User: The target is the CRISPR system Cms protein Csm2, from Bacillaceae.

Target sequence: MEIKTYLNTGYFDESGNYKREIYIDWAKAIASKLKQDKMTSASIRRFYGRVRALSTMFRDEETFQRNKHELQKLIPLVYYSLQRDQANVPESFKDFLEVNVRLAEQSLKDFKAFVDHFQSVVAFFPKEDQKGRN

Starting antibody Fv, numbered sequentially along each chain: VH: DVQLKQSGSSLVQPSQSLSVTCTVSGFSLTSDSVHWVRQSPGKGLEWLGVIFANGKTAYNAAFISRLSITKDNSKSQVFFKMNSLQARDTAIYYCAREALFEFDVQYMDYWGQGTSVTVSS VL: DIQVTQTPSSLSASLGGKVTITCKTSQDVFEFFAWYQHKPGKGPRLLIHYASNLAPGIPSRFSGSGSGRDYSFSISNLEPEDIATYYCLQNLLPLTFGGGTKLEIK

The two are predicted to dock like this:
């Protein structure tokens, strides 16, 4: 599975429902790749926590369109984290965020699909020992 | 009780090398990064480079050809070496710890006392 | 490299007053931005991180704001201990300091 291209057809199936793959097949594959690339549990949960906080702010489409720059700021943050060793964030996570934010910024419905997809990725990501940052 | 203690002042002849040792306490070099910054007359503060917890380095492009930052984790020491010094390199050289703050962003919070370096003509 | 222009280069103000220092960057730095106080004989002291957040132990009379390419730093209720040189820092690698602002209190 190619991280840069797996979302080329978006989050929705032909019926307009969220694709099963964002919950299961793709979520497992992304989690496995991120673990292989040395992503830490602490880092992935910090980024997911930030996305969860945004979901409480985006009440409707108008609020989302006015405030979607807060979602877009995840991209400079991941580039910053990639440059600093304390975050332990691999290139594959940057690629994951780039493709997902590109879709998620289009509409509140796309953003909600991203939240669900990211939650599933985190659910399949193995927990580690108590060595993360505090 | 984070502390960074630097080796003392130097008078250096042109084209010679500068070596400064930064000995740290109150944190581990395997956890936090250490930066080097200088203050020169008329230019203020200038970032030189960093050694990360995992031992990787990044350097200011203007210095990369003559600068080396290394460390010994077991001795809690960071070593700064700069070759081919000239008069314009007369400055106070600082080491600084970088630690994680809010929003997964890191900032230099604790600094050494400074090492004054004079390059005589 | 990201250029940082800090203004003014020097300031004189009265005790109890307020001063403001500004920095402009050559490109958006996404609030990865800090302010430092530097006194002779000591290493710099972190005052503000992430553009607006006070560092631990820093009094609330220090403040920072800004986004994009435009950042500001203010000190209110000036005290004699505030005599120092102040630097901004854009915090994307490679790091870039502003030119500094020397504050005197008359």
């Amino acid at each position: 599975m190619e991280i840069k291209t797996y979302l080329n057809t978006g989050y929705f199936d032909e019926s307009g429902n969220y694709k099963r793959e964002i919950y299961i097949d793709w979520a497992k594959a992304i989690a496995s790749k991120l673990k292989q690339d040395k992503m830490t549990s602490a880092s992935i949960r910090r980024f997911y926590g930030r996305v969860r906080a945004l979901s409480t702010m985006f009440r409707d489409e108008e609020t989302f369109q006015r405030n979607k720059h807060e979602l877009q700021k995840l991209i400079p943050l991941v580039y910053y984290s990639l440059q600093r060793d304390q975050a332990n964030v691999p290139e594959s996570f940057k690629d994951f965020l780039e493709v997902n934010v590109r879709l998620a910024e289009q509409s509140l419905k796309d953003f909600k699909a991203f939240v669900d997809h990211f939650q599933s990725v985190v659910a399949f990501f193995p927990k580690e020992d108590q060595k993360g940052r505090n | 009780d984070v502390q960074l203690k630097q080796s003392g002042s130097s008078l250096v002849q042109p084209s010679q090398s500068l070596s400064v040792t930064c000995t740290v306490s109150g944190f581990s070099l395997t956890s936090d990064s250490v930066h080097w910054v200088r203050q020169s007359p008329g230019k203020g503060l200038e970032w030189l480079g960093v050694i990360f917890a995992n031992g990787k380095t990044a350097y200011n492009a203007a210095f990369i050809s003559r600068l080396s930052i290394t460390k010994d984790n077991s001795k809690s020491q960071v070593f700064f070496k700069m070759n081919s010094l000239q008069a314009r390199d007369t400055a106070i050289y600082y080491c600084a710890r970088e630690a994680l703050f809010e929003f997964d962003v890191q900032y230099m919070d604790y600094w050494g006392q400074g090492t004054s370096v004079t390059v005589s003509s | 490299d990201i250029q940082v222009t800090q203004t003014p280069s020097s300031l004189s103000a009265s005790l109890g007053g307020k001063v403001t220092i500004t920095c402009k960057t050559s490109q958006d730095v996404f609030e990865f931005f800090a302010w430092y106080q530097h006194k002779p004989g000591k290493g710099p002291r972190l005052l503000i991180h992430y553009a607006s957040n006070l560092a631990p132990g820093i009094p609330s009379r220090f403040s920072g704001s800004g986004s994009g390419r435009d950042y500001s730093f203010s000190i209110s209720n000036l005290e004699p201990e505030d005599i120092a040189t102040y630097y901004c820092l854009q915090n994307l690698l490679p790091l870039t300091f502003g030119g500094g602002t020397k504050l005197e209190i008359k």

Advisor: Every structure and outcome discussed here is a computational prediction, not a measurement.

User: What comes of changing heavy-chain serine 31 to threonine and light-chain leucine 95 to arginine?

Advisor: The pair ranks far worse. Ser31 makes a backbone hydrogen bond with target Gln86, and Leu95 grazes target Arg84; the variant cannot be placed reliably. The new arginine may repel Arg84, though neither change is isolated.

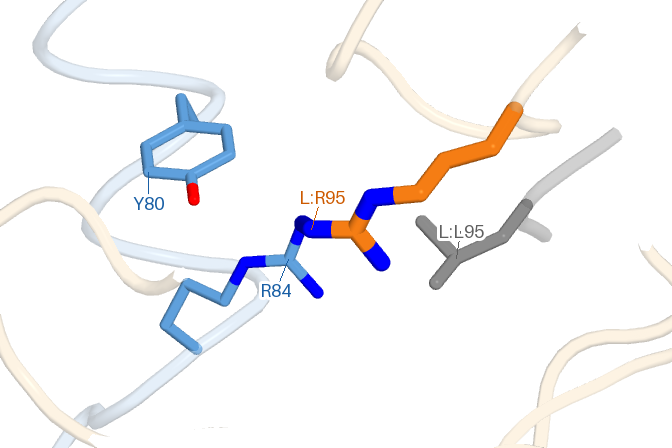
Light-chain leucine 95 to arginine, with the old side chain gray, the new one orange, and target Tyr80 and Arg84 blue. Throughout, dashed lines are the polar contacts of just the one model drawn; the description keeps to bonds found in a majority of the models.

User: And heavy-chain serine 33 to valine?

Advisor: Predicted affinity is much lower. Ser33 only brushes target Asp85 and Gln86. A branched, nonpolar group may fit poorly there, but the variant's placement is uncertain.

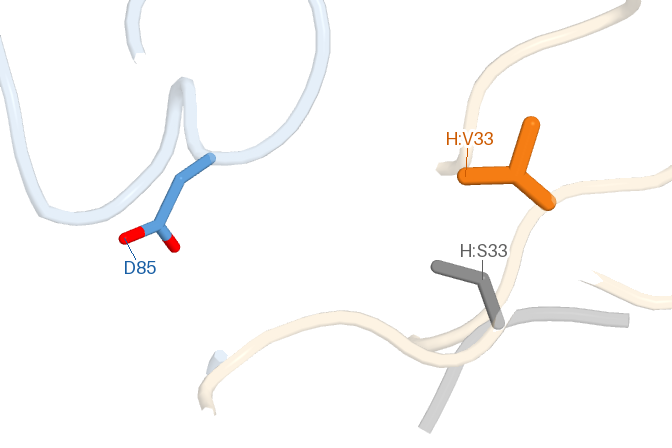
Heavy-chain serine 33 to valine, beside target Asp85.

User: What about heavy-chain serine 33 to asparagine, with light-chain leucine 92 to valine and leucine 93 to phenylalanine?

Advisor: This trial ranks worse. In the parent sequence, Leu92 rests against target Tyr80, and Leu93 against target Gln83 and Arg84. Resizing them could disturb that packing, but no dependable model emerges.

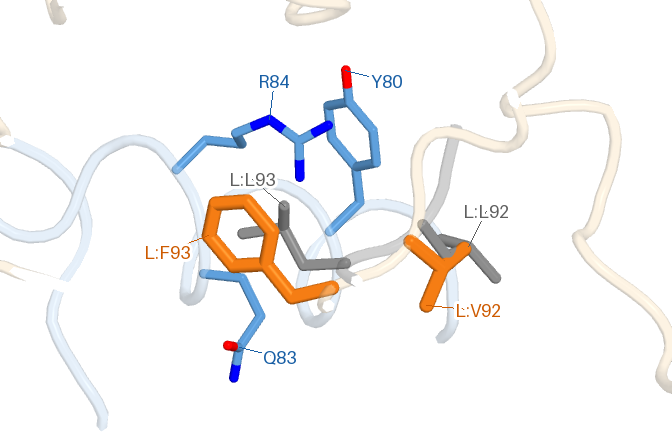
Light-chain leucine 92 to valine and leucine 93 to phenylalanine, with target Tyr80, Gln83 and Arg84.

User: Heavy-chain aspartate 32 to asparagine and glutamate 98 to leucine?

Advisor: Together they are predicted to destabilize the complex severely. Asp32 hydrogen-bonds to target Gln86, and Glu98 forms a salt bridge with target Arg84. The new contacts are unresolved, but leucine cannot keep that bridge, a plausible cost.

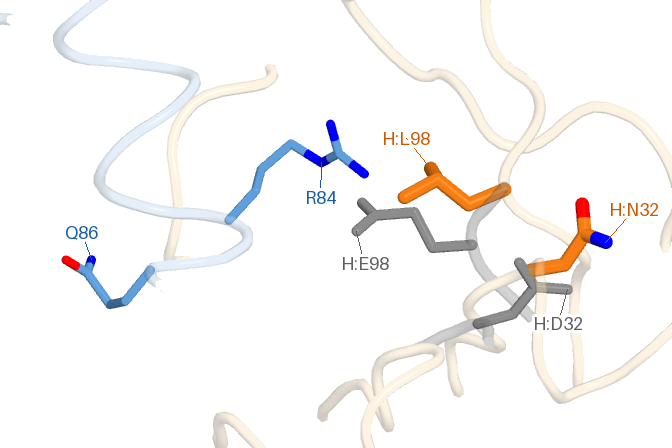
Heavy-chain aspartate 32 to asparagine and glutamate 98 to leucine, with target Arg84 and Gln86.

User: How does light-chain phenylalanine 32 to alanine fare?

Advisor: The modelled interface deteriorates sharply. The ring covers target Pro76, Leu77 and Tyr80. Alanine is probably too small for this hydrophobic patch, and the variant finds no convincing position.

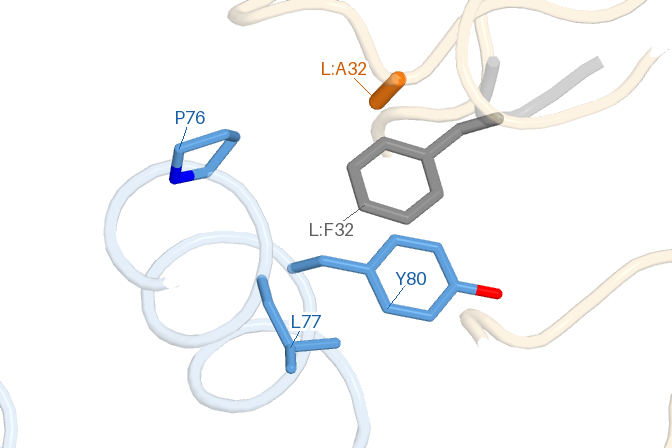
Light-chain phenylalanine 32 to alanine, with target Pro76, Leu77 and Tyr80.

User: Suppose the heavy chain changes serine 33 to glycine, phenylalanine 103 to leucine and glutamine 106 to glycine?

Advisor: Predicted affinity is about the same, so the parent sequence stays. Gly33 has no consistent contact, while Leu103 packs against target Arg50 and Leu77, which Phe103 only skims. Gly106 loses glutamine's packing against target Arg84 and Gln86, but keeps the backbone hydrogen bond to Tyr80 and adds one to Arg84. Gains and losses may cancel.

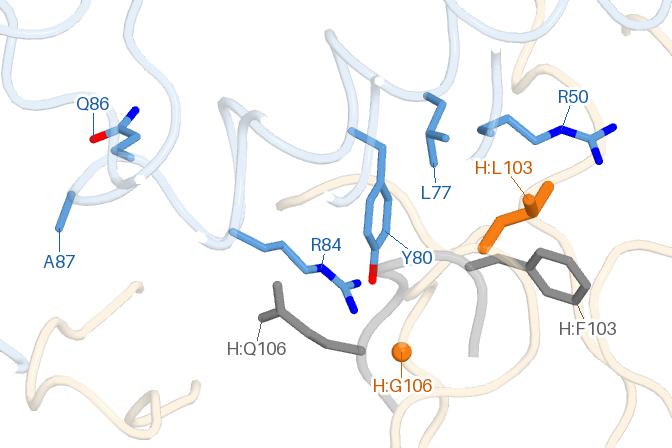
Heavy-chain phenylalanine 103 to leucine and glutamine 106 to glycine, with target Arg50, Leu77, Tyr80 and Arg84.

User: Heavy-chain phenylalanine 52 to aspartate?

Advisor: It ranks far worse. Phe52 lies against target Arg84 and Asp85. Aspartate might be repelled by Asp85, although its own position is unclear.

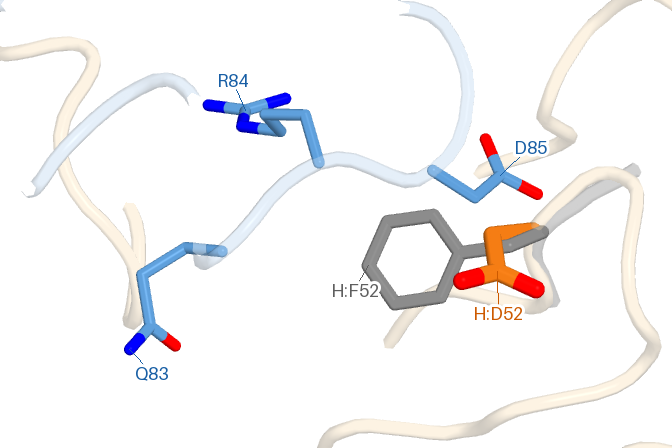
Heavy-chain phenylalanine 52 to aspartate, overlaid on the parent's pose, with target Gln83, Arg84 and Asp85.

User: And heavy-chain phenylalanine 52 to leucine?

Advisor: The ranking hardly moves, and Phe52 stays. Leucine gives up the ring's packing and merely grazes target Gln83. That suggests aspartate's problem is its charge more than the missing ring.

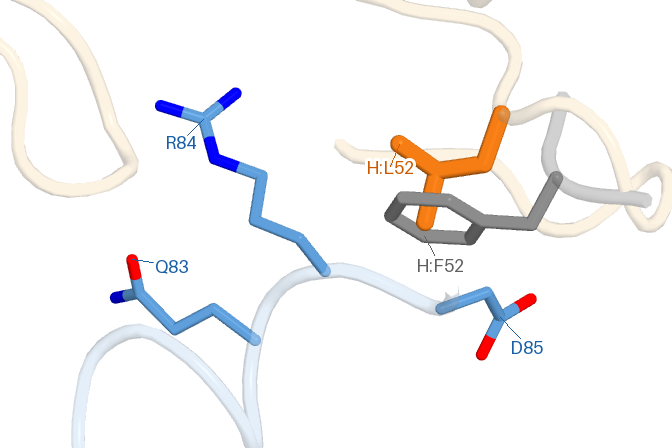
Heavy-chain phenylalanine 52 to leucine, with target Gln83, Arg84 and Asp85.

User: What of heavy-chain serine 31 to valine and aspartate 32 to phenylalanine, plus light-chain leucine 95 to alanine?

Advisor: Predicted affinity is far lower. Ser31 and Asp32 both hydrogen-bond to target Gln86, while Leu95 lightly touches target Arg84. Nonpolar groups may suit Gln86 poorly, but without a reliable model the cause stays open.

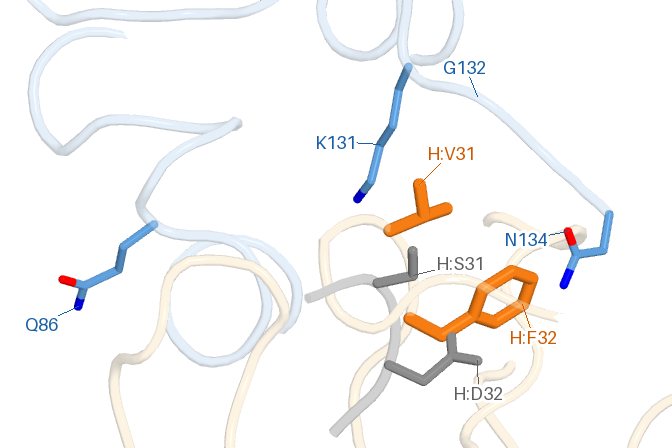
Heavy-chain serine 31 to valine and aspartate 32 to phenylalanine, with target Gln86, Lys131, Gly132 and Asn134.

User: Light-chain asparagine 91 to aspartate?

Advisor: This is predicted to stabilize the complex greatly, and it joins the parent sequence. Asp91 keeps asparagine's hydrogen bond to target Tyr80 and backbone hydrogen bond with target Arg84, while adding packing against Tyr80 and a salt bridge to Arg84. The likely advantage is a complementary charge in nearly the same shape.

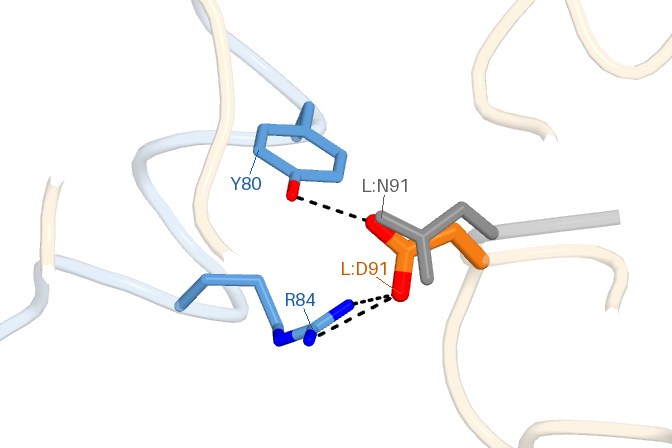
Light-chain asparagine 91 to aspartate, with target Tyr80 and Arg84.

User: How about heavy-chain phenylalanine 52 to tryptophan, leucine 100 to phenylalanine and phenylalanine 103 to tryptophan?

Advisor: The modelled interface deteriorates badly. Phe52 now packs against target Gln86, whereas Trp52 only skims Gln83 through Gln86. Position 100 moves from target Arg46 to Gln86 and Ala87. Trp103 trades light contact for packing against target Gly49 and Arg50, and light-chain Leu92 gains target Tyr80. Despite these new contacts, the added bulk may force a poorer fit.

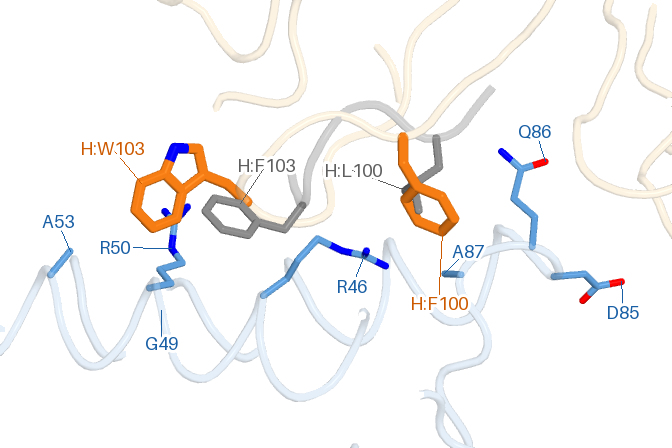
Heavy-chain leucine 100 to phenylalanine and phenylalanine 103 to tryptophan, with target Arg46, Gly49, Arg50, Gln86 and Ala87.

User: Heavy-chain valine 105 to threonine and glutamine 106 to lysine?

Advisor: Predicted affinity is higher, and both are carried forward. Thr105 sits against target Tyr80 as valine does. Lys106 retains the backbone hydrogen bond to Tyr80, hydrogen-bonds to target Arg84's backbone, packs along Arg84 and Asp85, and forms a salt bridge with Asp85. That charge pairing may help, but the changes are not tested separately.

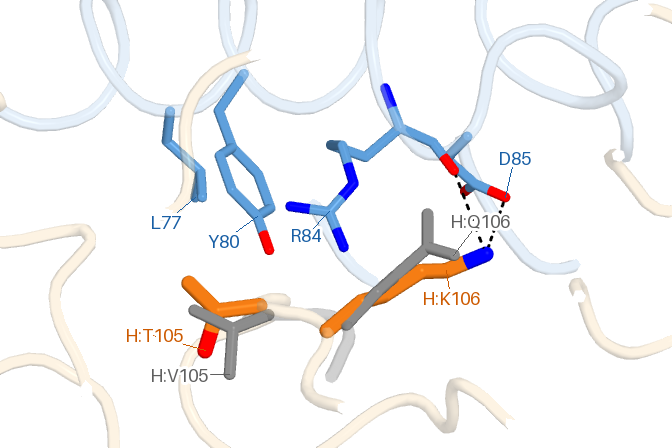
Heavy-chain valine 105 to threonine and glutamine 106 to lysine, with target Tyr80, Arg84 and Asp85.

User: Heavy-chain asparagine 54 to serine with light-chain leucine 93 to isoleucine?

Advisor: The pair ranks about level and is not kept. Position 54 exchanges packing against target Ala87 for a hydrogen bond to target Gln86, and Ile93 preserves leucine's contacts. Heavy-chain Lys106 loses its hydrogen bond to target Arg84's backbone.

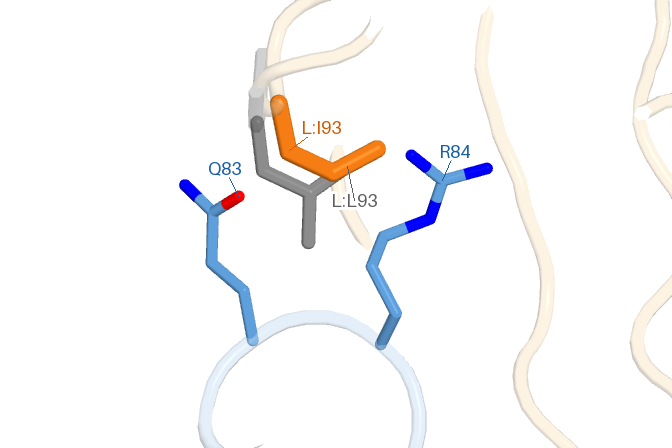
Light-chain leucine 93 to isoleucine, with target Gln83 and Arg84.

User: And light-chain leucine 93 to isoleucine alone?

Advisor: Predicted affinity is essentially unchanged, so Leu93 stays. Both isomers make a backbone hydrogen bond with target Gln83 and pack against Gln83 and Arg84, so either branching pattern seems to fit.

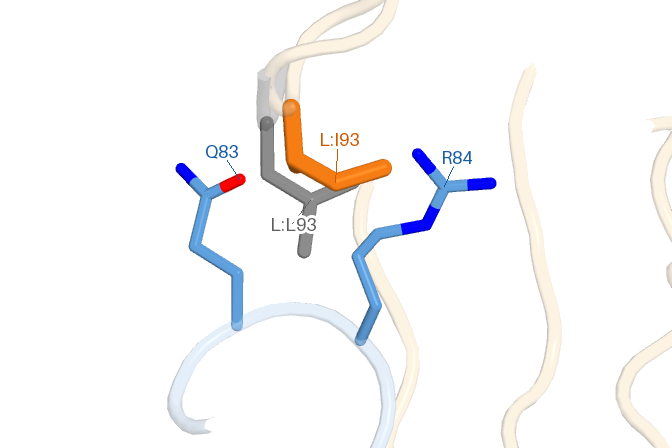
Light-chain leucine 93 to isoleucine, beside target Gln83 and Arg84.

User: Heavy-chain glutamate 98 to tryptophan with light-chain leucine 93 to tyrosine?

Advisor: These are predicted to destabilize the complex strongly. Tryptophan cannot replace Glu98's salt bridge to target Arg84, and tyrosine may crowd Leu93's place against target Gln83 and Arg84. No trustworthy arrangement emerges to confirm either explanation.

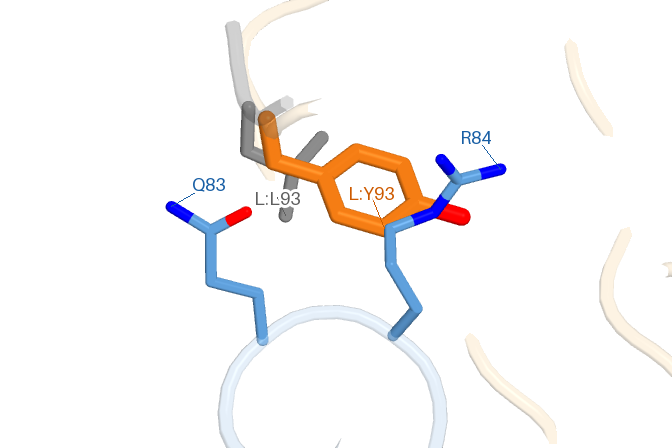
Light-chain leucine 93 to tyrosine, overlaid on the parent's pose, with target Gln83 and Arg84.

User: What does heavy-chain asparagine 54 to serine do by itself?

Advisor: It ranks about the same, and Asn54 remains. Contact with target Ala87 again gives way to a hydrogen bond with Gln86, apparently an even trade.

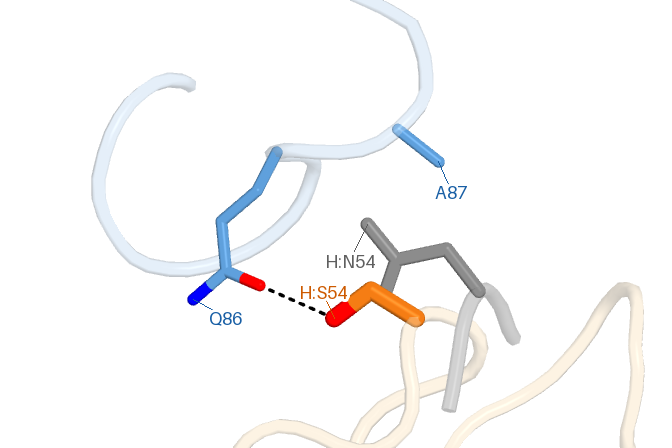
Heavy-chain asparagine 54 to serine, with target Gln86 and Ala87.

User: Heavy-chain serine 28 to asparagine and aspartate 104 to glycine, with light-chain phenylalanine 30 to histidine?

Advisor: The modelled interface improves, and all three enter the parent sequence. Position 28 has no consistent contact either way, and His30 rests on target Pro76 as phenylalanine does. Asp104 forms salt bridges with target Arg46 and Arg50 and packs against Leu77, whereas Gly104 only brushes target Arg46, Tyr80 and Ser81. The contacts do not explain the gain.

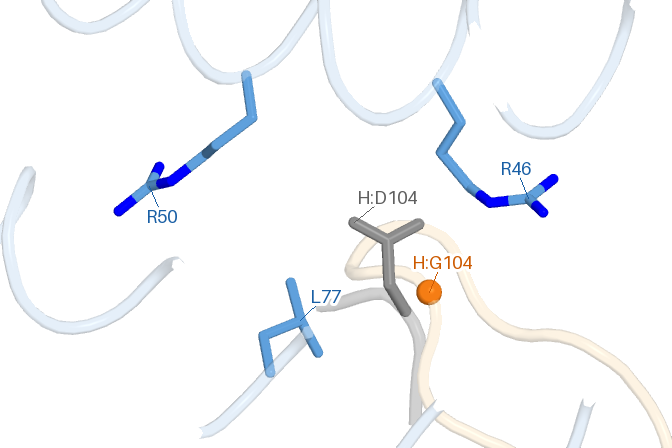
Heavy-chain aspartate 104 to glycine, with target Arg46, Arg50 and Leu77.

User: Which design is best overall?

Advisor: The one carrying heavy-chain Asn28, Gly104, Thr105 and Lys106 with light-chain His30 and Asp91. It ranks far better than the start, and its interface is confidently predicted.

Its sequence: VH: DVQLKQSGSSLVQPSQSLSVTCTVSGFNLTSDSVHWVRQSPGKGLEWLGVIFANGKTAYNAAFISRLSITKDNSKSQVFFKMNSLQARDTAIYYCAREALFEFGTKYMDYWGQGTSVTVSS VL: DIQVTQTPSSLSASLGGKVTITCKTSQDVHEFFAWYQHKPGKGPRLLIHYASNLAPGIPSRFSGSGSGRDYSFSISNLEPEDIATYYCLQDLLPLTFGGGTKLEIK

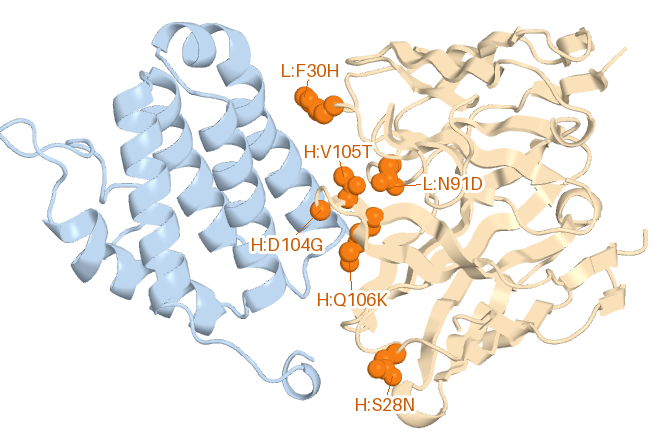
The whole final complex, with the target pale blue, the binder pale orange and side chains that differ from the start as orange spheres.

User: So what does this target want from a binder?

Advisor: The predictions favor complementary charges: acids at light-chain 91 and heavy-chain 98 for target Arg84, lysine at heavy-chain 106 for target Asp85, and light-chain Glu31 for target Lys73. Of these, only Asp91 has its benefit isolated.

They also favor covering target Pro76, Leu77 and Tyr80 with a large hydrophobic side chain like light-chain Phe32, flanked by a ring at light-chain 30 and a compact branched residue at heavy-chain 105. Leucine or isoleucine suits light-chain 93, and phenylalanine or leucine suits heavy-chain 52.

They disfavor alanine at light-chain 32, valine at heavy-chain 33 and aspartate at heavy-chain 52. Combined changes also caution against replacing heavy-chain Glu98, putting aromatics at light-chain 93, or enlarging several heavy-chain loop residues at once.